A cysteine flanked by leucine and isoleucine side chains marked the largely helical binding site on the target, a bacterial GIY-YIG domain-containing protein.

Target sequence: MSQDDRPEASRDGSAAAAEQPWFVYIIECSDGSFYTGITNDLERRQQQHNDGTGSRYTRSRRPVILRYHETCQSRSEALIRECSLRLLTRKQKEELVNRGKLNGDAA

Starting minibinder, 77 residues: SLSVEEQIALRWRQFLAVMRDYDKSEAETRHNARNFQLLARRARIALRDGDPDSVDLYLSGIVGHIAEARAKGIRRQ

Predicted complex (target, then binder):
Amino acid sequence: MSQDDRPEASRDGSAAAAEQPWFVYIIECSDGSFYTGITNDLERRQQQHNDGTGSRYTRSRRPVILRYHETCQSRSEALIRECSLRLLTRKQKEELVNRGKLNGDAA
Amino acid sequence: SLSVEEQIALRWRQFLAVMRDYDKSEAETRHNARNFQLLARRARIALRDGDPDSVDLYLSGIVGHIAEARAKGIRRQ
């Protein structure tokens, strides 16, 4: 079990923590596979994956690169979206990743 | 303490009560039920895989889902 002292879904709730955005994300692993997850801090989560403390799946497939993310209004919404993304085929995930780049970074 | 299946069943009954009590449309009910089942499916997979942290994560997602659906609804008198 790779658990560190930095829980990504901490319940150290204050009013500020309750308003903190949640993200669902897709990272590309070194073997080209995609991994989906949720977090309230994209940079910290990517570093956790690359440090080998993110997940068992990504630990053996480092380095990882963030390819896509969505902002969600709550942890539960992000979890639901993550479940939906896990149902997509590889091609569908590639389409989503490419579409997100065009929509978000055209300028 | 309740098993994962008993927890899901309890939450399903709570979910159905929220859908009835807050006058959700048929389409909204189907949408919310699908989302519930997605979370429950992931909790069951995590249990099968021996990953208790993920079980807890997805079960907590179900609780949050029900609470959010309730908060968005108009309670029937």

All structures and outcomes reported here were predicted computationally and have not been verified by experiment. Binder helices 2 and 3 initially covered target Leu79, Ile80 and Cys83, with hydrogen bonds to target Ser74, Arg75, Ser76 and Glu82. Each mutant was made from, and compared with, the incumbent, the best design so far. Residues belong to the binder unless assigned to the target.

## Mutant 1

K24F/D49R/E68D changed Lys24 in a loop and Asp49 in helix 2, both without stable target contacts, and Glu68 in helix 3, which hydrogen-bonded to target Ser74. Predicted binding improved, and this mutant became the incumbent. Asp68 kept the bond, while Phe24 and Arg49 made no lasting contact. The shorter acid may have fitted better, but its contribution was not isolated.

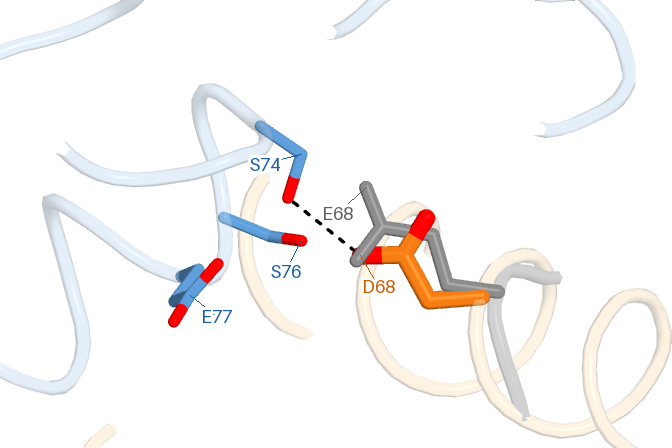
E68D near target Ser74, Ser76 and Glu77 (blue), with the old side chain gray, the new one orange and the old binder overlaid on the new pose. In every panel, a dashed line is a polar contact in that particular model; the discussion ignores those that don't recur across predictions.

## Mutant 2

R41M/G61Y/D68E replaced Arg41 in helix 2, which grazed target Leu87, Gly61 in helix 3, which grazed target Ser76 and Leu79, and Asp68, the partner of target Ser74. The mutant was predicted to bind more loosely than the incumbent. It adopted another pose, with all three positions disengaged. Tyrosine may have been too bulky where glycine had let the helices approach closely.

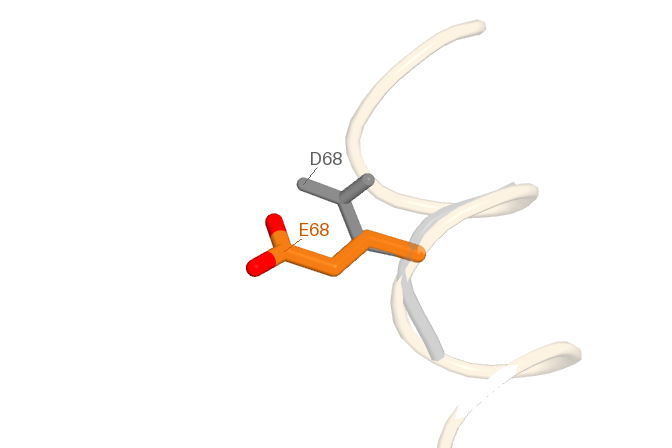
D68E, with the old binder overlaid on the new pose and no target residue close enough to draw.

## Mutant 3

A67E/I74E placed acids at Ala67 and Ile74, helix 3 residues without stable target contacts. The computed effect on binding was favorable, and both mutations were carried forward. The pose shifted, but neither glutamate engaged the target, leaving the gain unexplained.

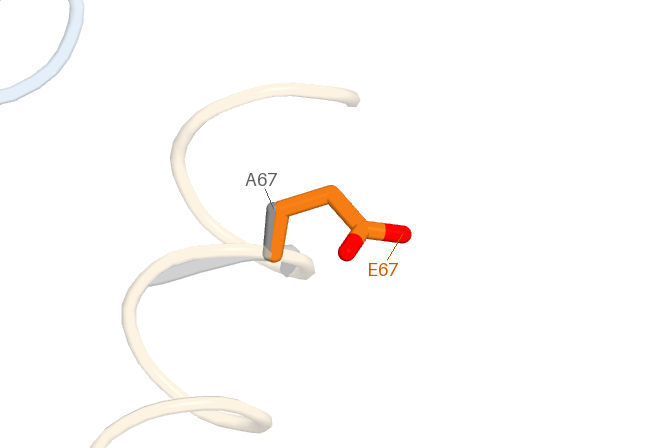
A67E, with the old binder overlaid on the new pose and no target residue within drawing range.

## Mutant 4

D23G/R34Y/K72L altered Arg34 in helix 2, which brushed target Ser84, and the noncontacting Asp23 (loop) and Lys72 (helix 3). Modelled binding got better, making this the new incumbent. Tyr34 brushed target Leu87, and Tyr58 lost its hydrogen bond to target Glu82. These changes did not readily account for the improvement.

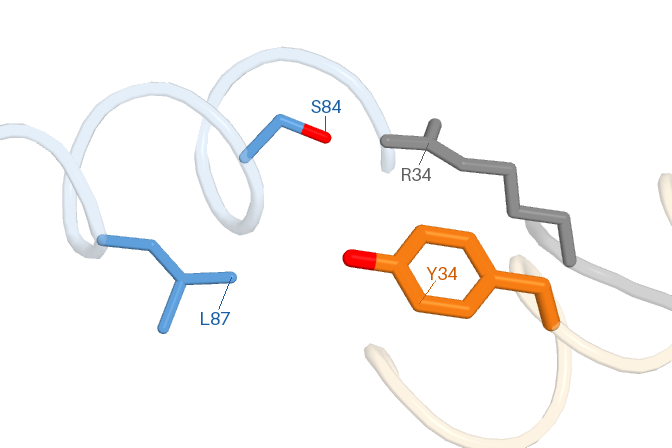
R34Y with target Ser84 and Leu87.

## Mutant 5

D53Q/D68N turned two helix 3 acids into amides: Asp53, which had no regular partner, and Asp68, bonded to target Ser74. Binding was expected to be far looser than the incumbent's. No reliable pose emerged. A carboxylate accepts hydrogen bonds more strongly than an amide, which may have mattered at position 68, although D53Q could also have contributed.

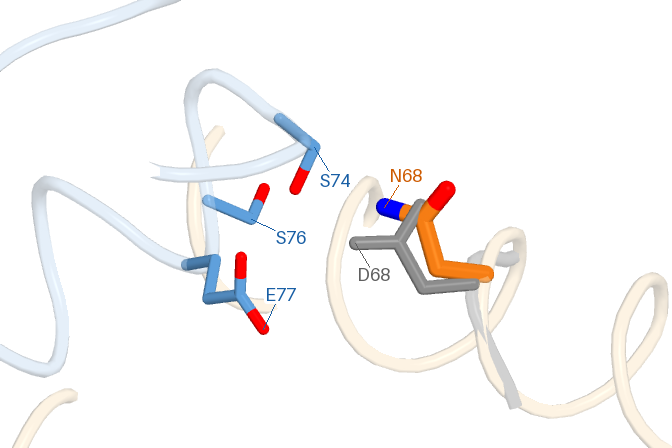
D68N overlaid on the earlier pose, with target Ser74, Ser76 and Glu77.

## Mutant 6

Q14E/R49D changed the noncontacting Gln14 in helix 1 and Arg49, which by now formed a salt bridge with target Asp4. The predicted effect was neutral, and the incumbent stayed. Neither new acid contacted the target, suggesting that the bridge to this target loop added little.

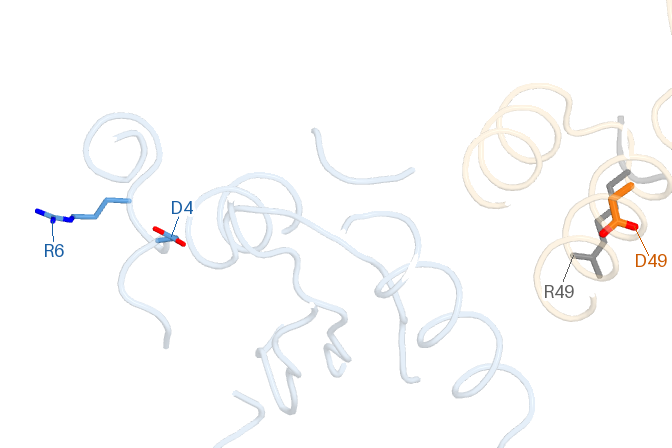
R49D with target Asp4 and Arg6.

## Mutant 7

S3T/R41I/R42E replaced the noncontacting loop residue Ser3, Arg41 at the edge of target Leu87, and Arg42 in helix 2, which lay against target Cys83 near the like charge of target Arg86. Predicted binding got much worse. In a different pose, Glu42 formed a salt bridge with target Arg81 and a hydrogen bond with target Ser84, while Ile41 made no contact. Packing by the long arginine side chain may have outweighed any charge repulsion.

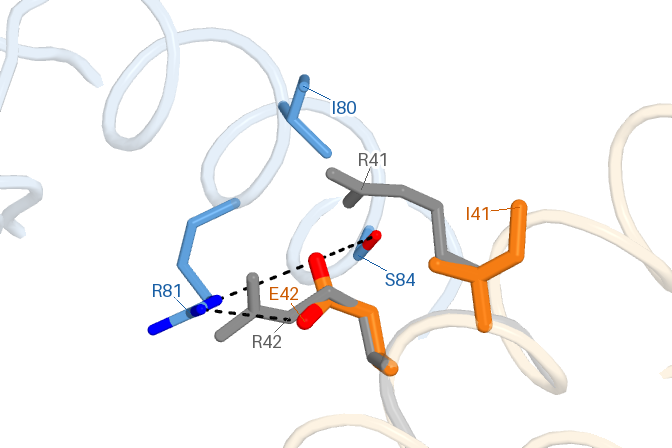
R42E and R41I with target Ile80, Arg81 and Ser84, the old binder overlaid on the new pose.

## Mutant 8

L38K/L39F exchanged two helix 2 leucines: Leu38, resting on target Cys83, and Leu39, on target Leu79 and Ile80. The mutant was modelled as far looser than the incumbent. The binder repositioned, with Phe39 against target Cys83 and Leu87 and Lys38 just reaching target Met1. Added charge and bulk probably disrupted a close hydrophobic fit.

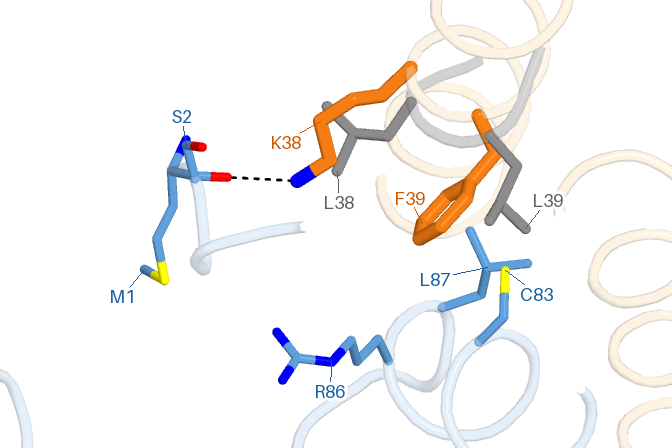
L39F and L38K with target Met1, Cys83, Arg86 and Leu87, the old binder overlaid on the new pose.

## Mutant 9

L39G/L57M changed both leucines contacting target Leu79: Leu39, which also met target Ile80, and Leu57 in helix 3. The computed effect was strongly unfavorable. The binder could not be placed with confidence. Glycine removes side-chain packing and tends to destabilize helices, making L39G a plausible but unisolated cause.

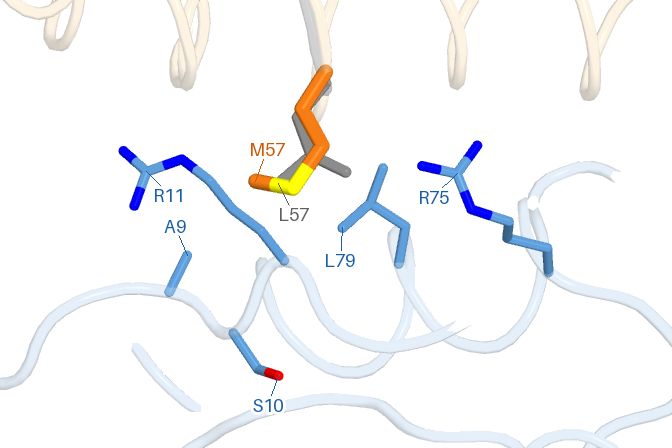
L57M overlaid on the earlier pose, with target Ala9, Ser10, Arg11, Arg75 and Leu79.

## Mutant 10

F24Y/R49D/L72K altered the noncontacting Phe24 and Leu72, along with Arg49, paired with target Asp4. Predicted binding stayed about where it was, and the mutations were not kept. None of the new residues engaged the target, again implying a dispensable salt bridge.

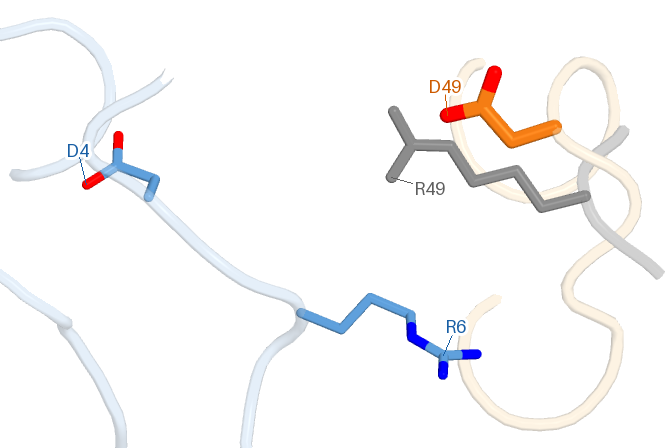
R49D beside target Asp4 and Arg6.

## Mutant 11

L38F/R41Y/R42I replaced Leu38 and Arg42, both against target Cys83, and Arg41, which skimmed target Leu87. The mutant was predicted to bind far more loosely than the incumbent. It had no dependable pose. Aromatic and beta-branched side chains may have fitted poorly around the cysteine despite their hydrophobicity.

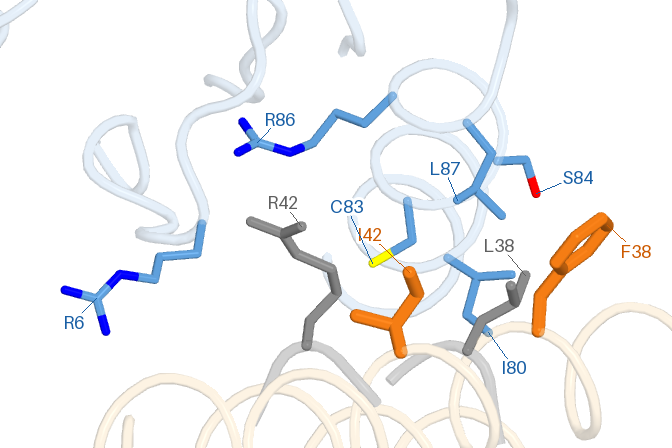
L38F and R42I with target Arg6, Ile80, Cys83, Ser84, Arg86 and Leu87.

## Mutant 12

N35D/R42G/G64S changed Asn35 in helix 2, which lay on target Ile80, Arg42 on target Cys83, and Gly64 in helix 3, which grazed target Ser76. The prediction was strongly unfavorable. In the altered pose, Asp35 and Gly42 lost contact and Ser64 only brushed target Arg75. Lost arginine packing and a charge beside the target isoleucine were both plausible causes.

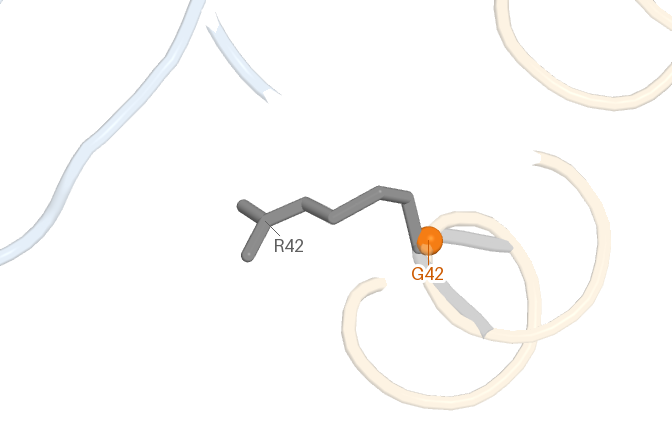
R42G, with the old binder overlaid on the new pose and no target residue near enough to show.

## Mutant 13

I45Q/D53Q put glutamine in place of Ile45 in helix 2 and Asp53, neither a stable contact. Modelled binding got worse. Gln53 lightly touched target Arg11, which did not explain the decline.

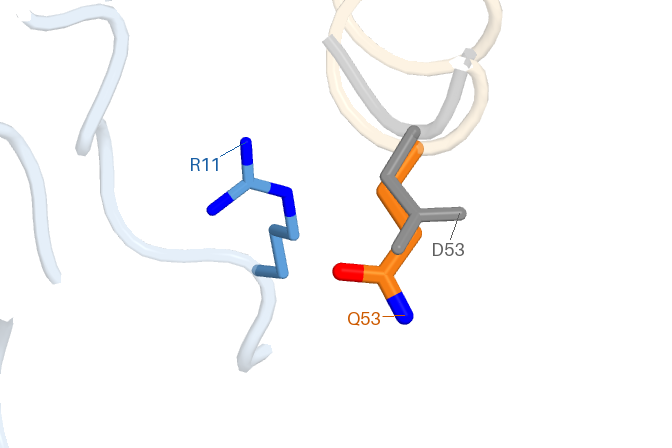
D53Q with target Arg11.

## Mutant 14

Y34K/S54H/L57F replaced Tyr34, which brushed target Leu87, the noncontacting Ser54 in helix 3, and Leu57 on target Leu79. Expected binding was looser than the incumbent's. His54 met target Pro7, and Phe57 spread across target Ser10, Ile38, Arg75 and Leu79. Tyr58 regained its bond to target Glu82, but Leu38 left target Cys83. The added contacts apparently did not amount to a better fit.

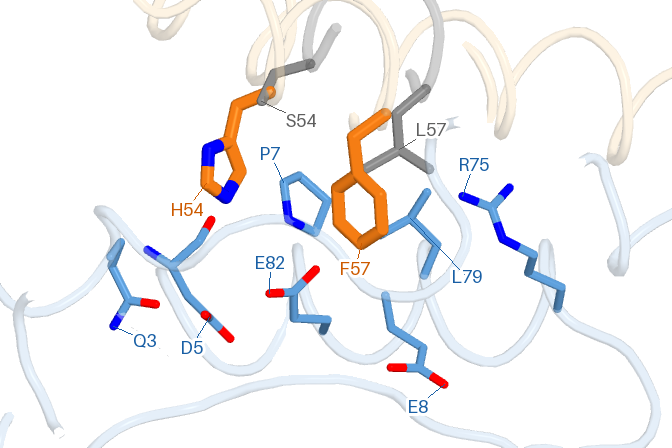
L57F and S54H with target residues including Pro7, Arg75, Leu79 and Glu82.

## Mutant 15

Y58H/D68N changed Tyr58 in helix 3, which covered target Leu79 and Cys83, and Asp68, bonded to target Ser74. The computed effect on binding was strongly unfavorable. No trustworthy pose resulted. The smaller, more polar histidine may have covered the patch poorly, but D68N, shared with mutant 5, was also suspect.

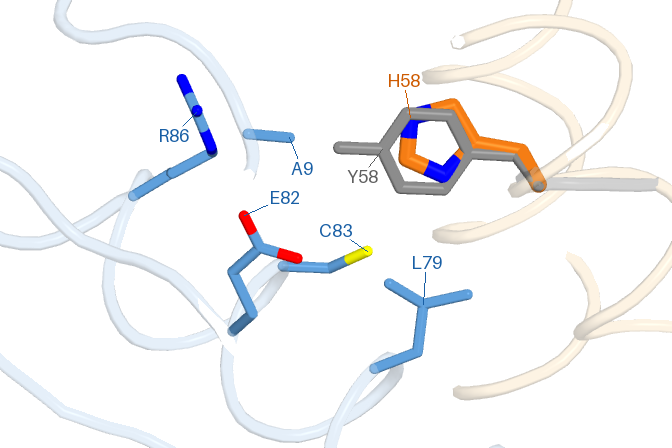
Y58H overlaid on the earlier pose, with target Ala9, Leu79, Glu82, Cys83 and Arg86.

## Mutant 16

R49Q/D51Y/L57Q altered Arg49, paired with target Asp4, the noncontacting loop residue Asp51, and Leu57 on target Leu79. Predicted binding was about unchanged, and the incumbent stood. Gln49 met target Pro7, Tyr51 met target Pro7 and Glu8, and Gln57 lay on target Ala9 and hydrogen-bonded to target Arg75. Arg42 and Ser54 gained bonds to the target backbone at Arg6 and Ala9, respectively. These gains may have offset the loss of Leu38 from target Cys83 and of the Ser60 bond to target Arg75.

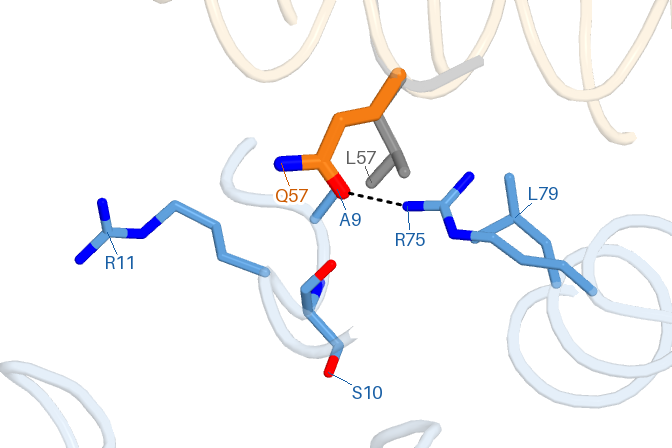
L57Q with target Ala9, Ser10, Arg11, Arg75 and Leu79.

## Final design

Mutant 4 was the best design overall, with far better predicted binding than the start. It carried D23G/K24F/R34Y/D49R/A67E/E68D/K72L/I74E.

Final sequence: SLSVEEQIALRWRQFLAVMRDYGFSEAETRHNAYNFQLLARRARIALRRGDPDSVDLYLSGIVGHIEDARALGERRQ

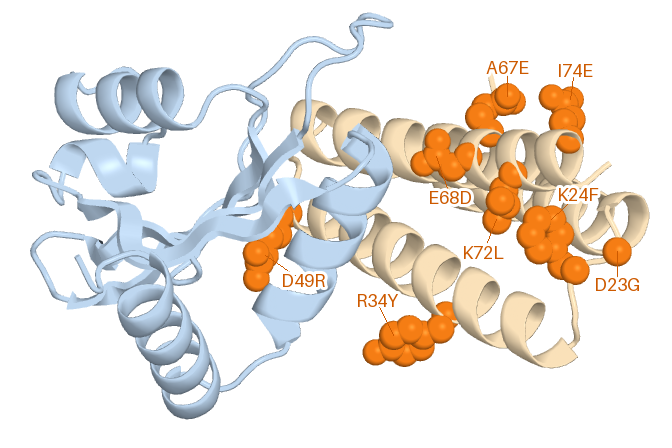
The final complex, with the target pale blue, the binder pale orange and side chains that differ from the start as orange spheres.

## What the predictions favored

The confidently modelled final interface centered on target Leu79, Ile80 and Cys83. The predictions favored covering this patch with aliphatic Leu38 and Leu39, aromatic Tyr58, neutral Asn35 and the long side chain of Arg42, joined by Leu57 and His65. Alongside, they favored an acid at position 68 for target Ser74 and a small residue at 61, where the glycine backbone bonded to target Ser76. The Ser60 hydroxyl was suited to its bond with target Arg75.

The Arg49 salt bridge appeared optional, and position 57 tolerated glutamine when new contacts accompanied it. Because mutations always came in groups, individual preferences remained inferences. With that limit, the predictions argued against charged or aromatic residues at 38, glycine or phenylalanine at 39, replacement of Arg42, bulk at 61 and an amide at 68.